Redesigning a nanobody against a Spongiibacter protein

The target was the pyridoxine 5'-phosphate oxidase dimerisation C-terminal domain-containing protein from Spongiibacter.

Target sequence: MYSILSRAKVKHLWSGRLGEESTMGHTARQKTGRTAMIAQHDKPLQALREHYQQAMTEGDAAAKTCTLATVENGELSLRTLVLRELAERGPVIFINDSSPKWRALMTGGHSELLLFWPSQMRQYRLRGAWQLLEEDEMRRHWQHKPDGSKWLDHYYAQCQPQSSELADEDDLAAGIDDLRRAHTADDIPFSPNARGLRLQVDWLEHWSASPDGLHRRYRYQRDRAGQWRHQCLVP

Starting nanobody, numbered sequentially along the chain: QVQLQESGGGLVQAGGSLRLSCAASGNIDDIEFSGWYRQAPGKEREFVAGIVRDYRFYADSVKGRFTISRDNAKNTVYLQMNSLKPEDTAVYYCAARLFSETSLYWGQGTQVTVSS

This is the structural model for those sequences.
Amino acid sequence: MYSILSRAKVKHLWSGRLGEESTMGHTARQKTGRTAMIAQHDKPLQALREHYQQAMTEGDAAAKTCTLATVENGELSLRTLVLRELAERGPVIFINDSSPKWRALMTGGHSELLLFWPSQMRQYRLRGAWQLLEEDEMRRHWQHKPDGSKWLDHYYAQCQPQSSELADEDDLAAGIDDLRRAHTADDIPFSPNARGLRLQVDWLEHWSASPDGLHRRYRYQRDRAGQWRHQCLVP
Amino acid sequence: QVQLQESGGGLVQAGGSLRLSCAASGNIDDIEFSGWYRQAPGKEREFVAGIVRDYRFYADSVKGRFTISRDNAKNTVYLQMNSLKPEDTAVYYCAARLFSETSLYWGQGTQVTVSS
């Protein structure tokens, strides 16, 4: 039994039942949609990466970020983070080790990563286990980090922890200015308190808008043997 | 697969100390995370302490009183609990996660009771 299909195929069924891709009708469009959904269900992480690359190619600014939900001491918290990488081994984010979410992620606390790409009207929700990057990999990511983010990591390490209270709202800018003025090298040095984490995904949901208004929603779960199962969900 | 067996629980007076042990067997070379959790009656299981590589993590309620350590030769993780309080009374569970997996393996738990 096949899962429900997606894509912008129905709006073009124009001239009645004879949908064609120049020489093929409605049947060809249905077949293409089913084949794409079958491939998606077999390799959901590959589909995720392909949709991500499409968003990047289309210039979707939302593809550069993600939303992370965490639970610490029974309290739910969400924030937007830079998505540093989404490749074969999974998405990468950086977390400051002074943050409460650092412990939550490393010790198996509940978390979820959400990706939403308006250019495609597509959403992914990802769960799994977080792994700490090796130092050489963290240093490679550091090289591409914007200078402002690098100074902020140093501020966390040398001045005040992330999420702590500022007595004066101007203290942040002043503290960063002090760090900059004390710095003499051409490059901003690597801050060891900025930790790179990769999510090993074993659960994801894929939601996408459809031209027919019947949005598509699928859930995927990977077992310990590495096999993916999917469910079609009521949107 | 990993099997975990806790030991060292018991009854102790407030201010006292206990040392819990968690012996691991199976695919122990693949262990990335080892830790301790606890569950008091009527409460949810909560994190106590954990090790990932050289990093050690502690819940705020136990920081400074509890120490997690690992003996690789014995494939055993320890929780040294000092300055125990009645609030520390709970079933303590050892947990581990393998590098290739996303779920925790759990021990059967050991009771710790701190009397006032």

All structures and changes in binding were judged by computer prediction, not by experiment.

Round 1 combined F33I, Y55W and Y105F in the nanobody, and predicted binding was greatly reduced. F33 in CDR1 had rested against target T107. Y55 in CDR2 had lain against target W102, L132 and R195, hydrogen-bonding to the arginine, while Y105 in CDR3 had hydrogen-bonded to target R224. Both tyrosine hydroxyls were removed, but the variant could not be placed reliably, so no single cause emerged. The starting design remained the incumbent.

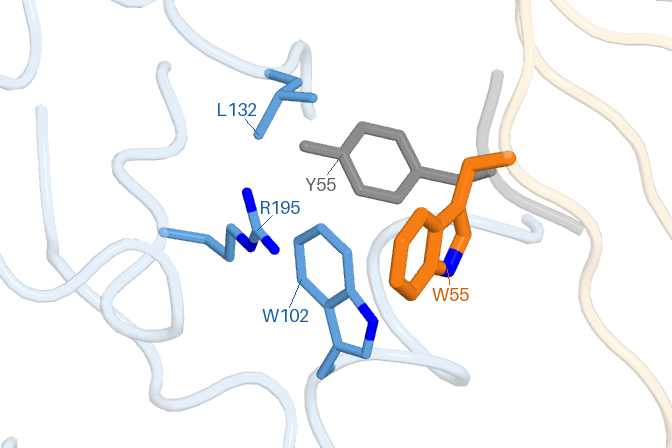
Y55W overlaid on the earlier pose near target W102, L132 and R195, with the old side chain gray, the new one orange and target residues blue. Throughout, dashed lines are the polar contacts of just the one model drawn; only those that persist from model to model count as bonds in the text.

Round 2 tried Y58E and R97W, which came out far behind in the prediction. Binder Y58 in CDR2 had hydrogen-bonded to target R103 through its backbone, and R97 in CDR3 had leaned on target A129. No dependable complex emerged. A rigid indole may have fitted poorly where a flexible arginine had been, though the new glutamate could also have been responsible.

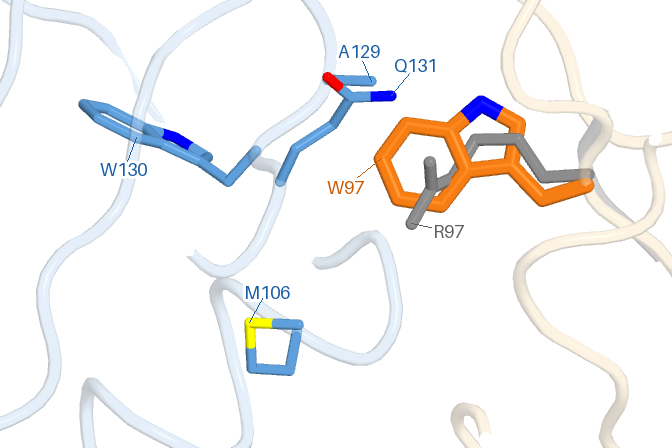
R97W overlaid on the earlier pose, with target M106, A129, W130 and Q131.

Round 3 paired Y55F with T102Q and was far inferior by the score, with no trustworthy pose. Phenylalanine could not keep the hydrogen bond to target R195. Binder T102 in CDR3 had nestled against target A129, Q200 and D202, hydrogen-bonding to the aspartate, and the longer glutamine may have been hard to accommodate there.

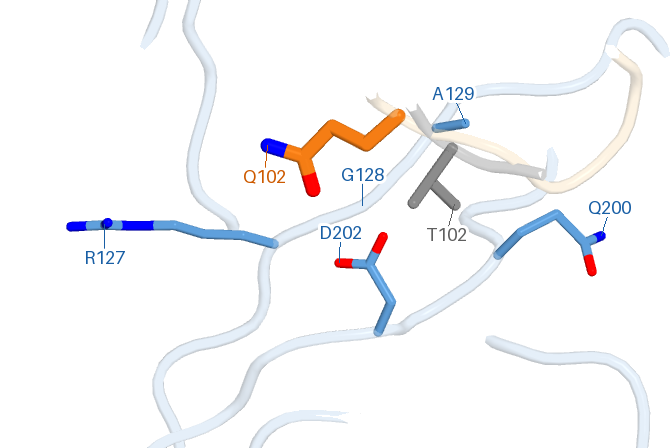
T102Q with target R127, G128, A129, Q200 and D202.

In round 4, Y58G and S103F left predicted binding essentially unchanged. G58 only grazed target R103, and F103 in CDR3 made no lasting contact where serine had brushed target R224. Binder D60 lost its salt bridge to R103, but binder K63 no longer held a like charge near that arginine, and binder E32 gained a hydrogen bond to the backbone of target L132. Gains and losses may have cancelled, and the Y58 ring appeared dispensable in this setting. Neither swap was kept.

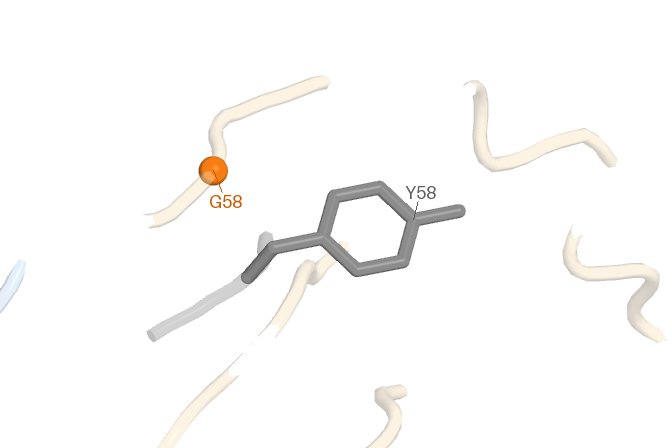
Y58G, with no target residue close enough to be drawn.

Round 5 introduced V52L, E101D and Y105W, together predicted to diminish binding sharply. Binder V52 in CDR2 had touched target M106, while E101 in CDR3 had formed a salt bridge with R224, the partner of Y105. These swaps kept hydrophobicity, charge and aromaticity, respectively, but altered reach or bulk. Shape may therefore have mattered, although the pose was too uncertain to show where.

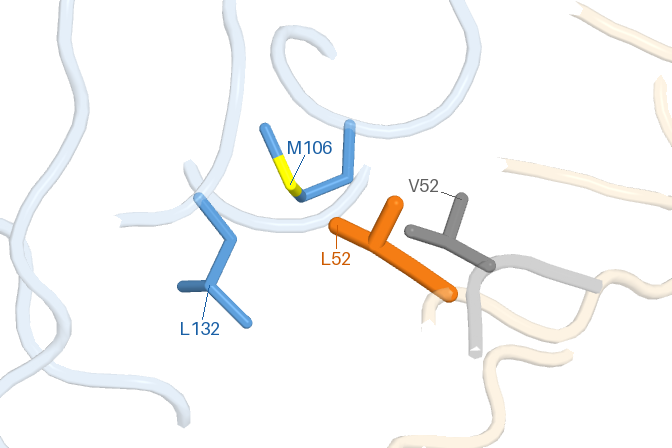
V52L with target M106 and L132.

Round 6 brought F33S, Y58D and E101V, a set expected to hurt binding badly. Serine removed the ring that had met target T107, valine removed the charge that had paired with target R224, and aspartate added an acid at binder position 58. Without a credible complex, their effects could not be separated.

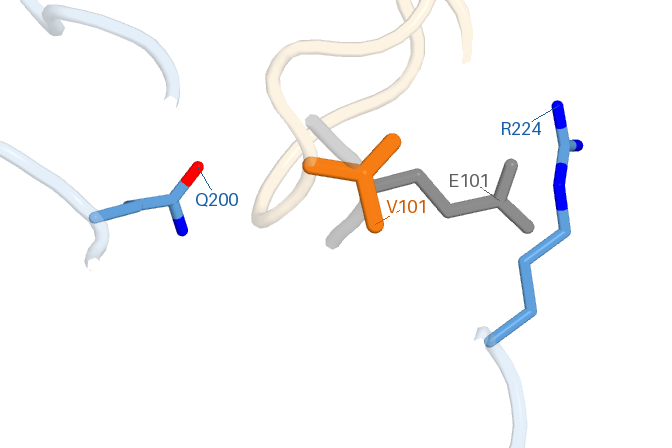
E101V overlaid on the earlier pose, with target Q200 and R224.

Round 7 tested Y58I, T102I and Y105W, and the variant fell far behind in the prediction, again without a settled pose. Isoleucine kept the branching of binder T102 but was larger and lacked the hydroxyl for target D202. The swaps at 58 and 105 simultaneously disturbed contacts with target R103 and R224, leaving the cause open.

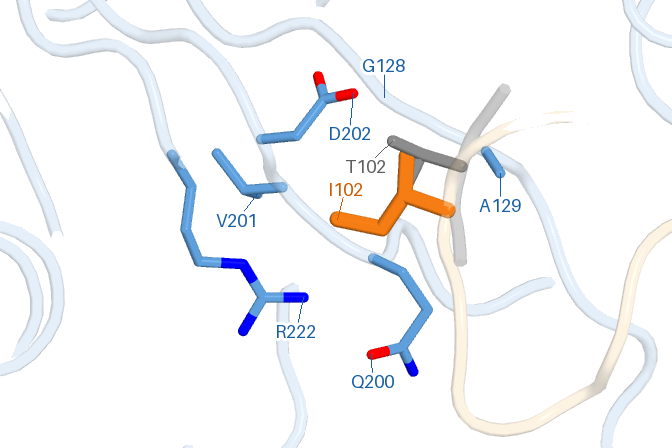
T102I with target G128, A129, Q200, V201, D202 and R222.

With F33L, F99D and T102H in round 8, predicted binding dropped steeply and no reliable placement was found. Binder F99 in CDR3 had lain against target Q131 and used its backbone to hydrogen-bond to Q131 and Q200. Aspartate could in principle keep such bonds, but replaced a nonpolar surface with a charge. The smaller residue at 33 and the bulkier one at 102 were equally plausible causes.

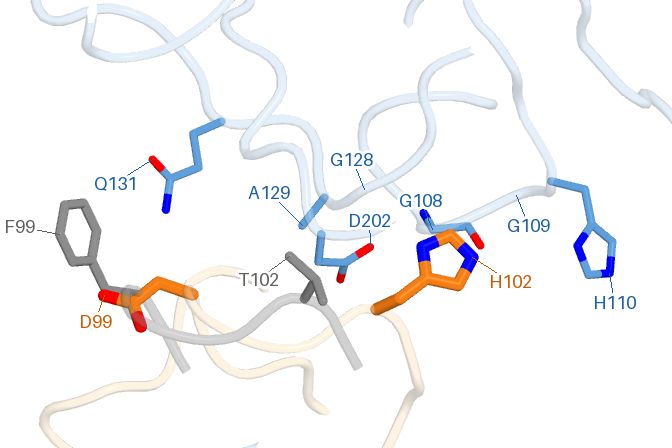
T102H and F99D with target G108, G109, H110, G128, A129, Q131 and D202.

Round 9 made the swaps Y55L and F99I and was superior by the score. Binder L55 still met target W102 and R195, but gave up the hydrogen bond and the contact with L132. I99 kept only the backbone bond to target Q200. Neither aromatic ring, then, was required. Binder K63 also ceased to sit near the like charge of target R103, which may have helped, but the sparser contacts did not clearly explain the gain. This variant became the incumbent.

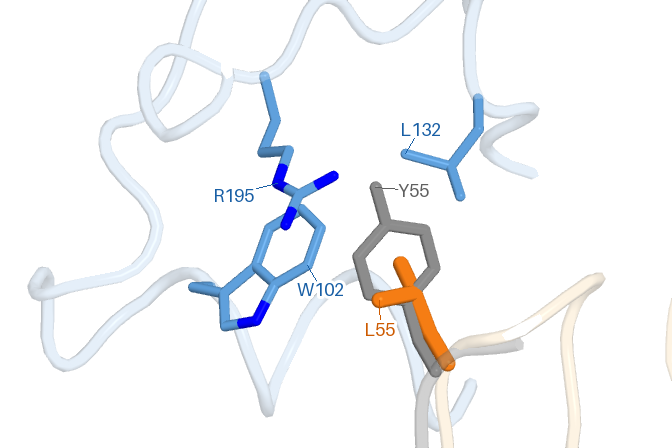
Y55L with target W102, L132 and R195.

Round 10 added V52L, I99P and L104N to that design and was predicted to diminish binding severely. Proline has no backbone amide hydrogen and restricts loop shape, so it may have disrupted the bond from binder position 99 to target Q200. Leucine again enlarged the residue facing target M106, while L104 in CDR3 had only skimmed R224. No dependable pose was available to test these explanations.

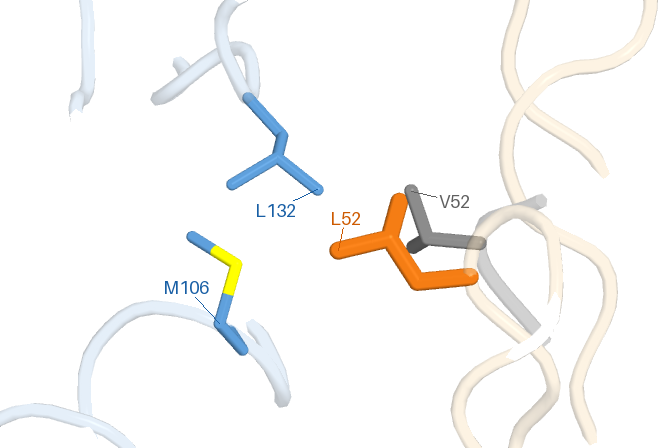
V52L with target M106 and L132.

Round 11 combined R53D and S103E, which proved far inferior by the score and gave no convincing complex. Binder R53 in CDR2 had lain along target L132, hydrogen-bonded to the backbones of L132 and L133, and formed a salt bridge with E134. Aspartate could not donate those bonds and would face a like charge. This seemed the likelier cause, since binder S103 had hardly engaged the target, but it was not tested alone.

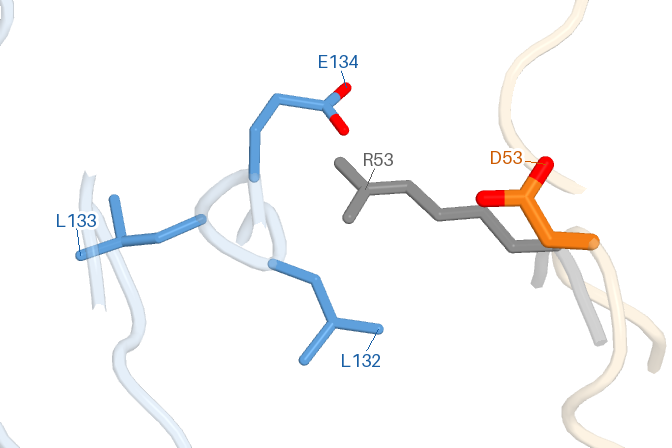
R53D overlaid on the earlier pose, with target L132, L133 and E134.

Round 12 applied E32Q, L55I and S100T, and predicted binding was greatly improved. Binder E32 in CDR1 had made only glancing contact with target Q131 and L132. Q32 lay against Q131 and hydrogen-bonded to the backbones of W130 and L132. An amide can both donate and accept hydrogen bonds, which plausibly suited this exposed strand better than a carboxylate did.

Binder I55 kept the same partners as leucine, and T100 in CDR3 touched the target only lightly. Elsewhere, binder R97 traded contact with A129 for a hydrogen bond to the backbone of M106, I99 settled against Q131, and F57 left M106 and T107. Q32 offered the clearest explanation, though its effect was not isolated. All three swaps entered the incumbent.

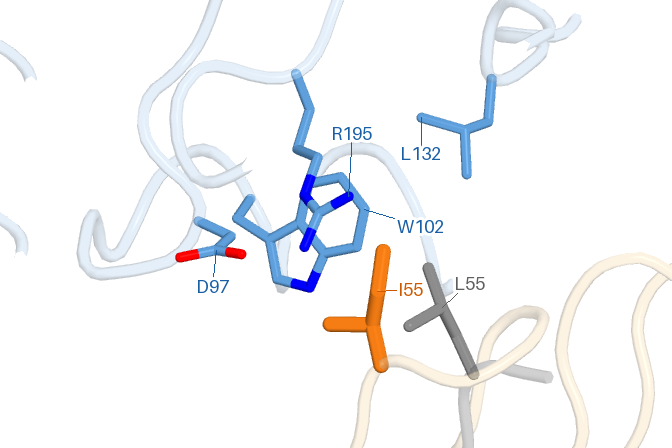
L55I with target D97, W102, L132 and R195.

Round 13 tried V52N and L104F, which came out behind in the prediction. Binder V52 had touched target W102 and M106. Asparagine stayed against M106 and hydrogen-bonded to its backbone but lost W102, while F104 gained a backbone bond to target R224. Meanwhile, binder Q32 lost its bonds to W130 and L132, and R53 lost its bond to L133. The new bonds apparently failed to compensate for the loosened hold on that stretch of backbone, and the incumbent stood.

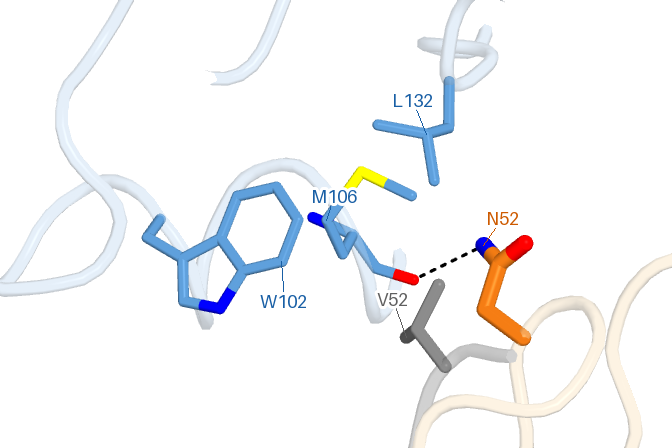
V52N with target W102, M106 and L132.

Round 14 introduced I28T, D29S and R56P, together predicted to boost binding. None of these binder positions, in CDR1 and CDR2, held a lasting contact before or after, and the only addition was binder T100 resting against target Q200. The contacts did little to explain the result, although an effect on loop shape was possible. The swaps were kept.

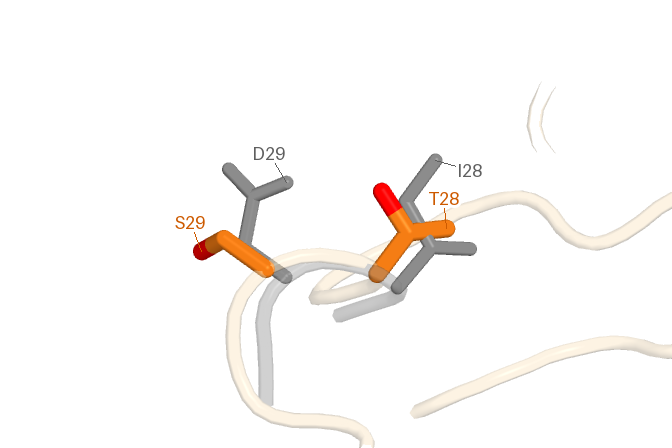
I28T and D29S, with no target residue close enough to be drawn.

This design was the best overall, with a confidently modelled interface, and was far superior to the start by the score. It carried I28T, D29S, E32Q, Y55I, R56P, F99I and S100T.

Final sequence: QVQLQESGGGLVQAGGSLRLSCAASGNTSDIQFSGWYRQAPGKEREFVAGIVRDIPFYADSVKGRFTISRDNAKNTVYLQMNSLKPEDTAVYYCAARLITETSLYWGQGTQVTVSS

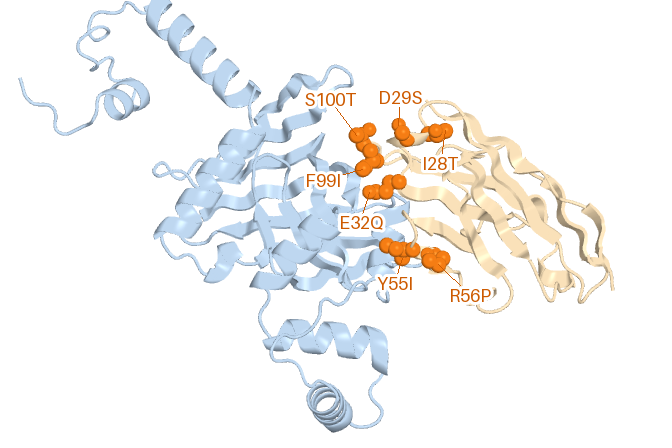
The whole final complex, with the target pale blue, the binder pale orange and side chains that differ from the start as orange spheres.

The predictions favored a binder that held two parts of this target. Along the strand and loop from W130 to E134, they favored side chains able to hydrogen-bond to backbone: glutamine at binder position 32 and arginine at 53, which also paired with E134. Binder R97 linked the backbones of W130 and M106. Against the helix bearing W102, R103, M106 and T107, they favored nonpolar groups, with phenylalanines at binder positions 33, 47 and 57, a compact valine at 52 and a branched aliphatic residue, preferably isoleucine, at 55. In CDR3, I99 met target Q131, while small threonines at 100 and 102 fitted against Q200 and against G128 and A129, respectively.

The predictions argued against an acid at binder position 53, leucine or asparagine at 52, aspartate or proline at 99, larger residues at 102, and replacement of F33, R97, E101 or Y105. Every swap was made alongside others, so these cautions applied most firmly to the combinations tested.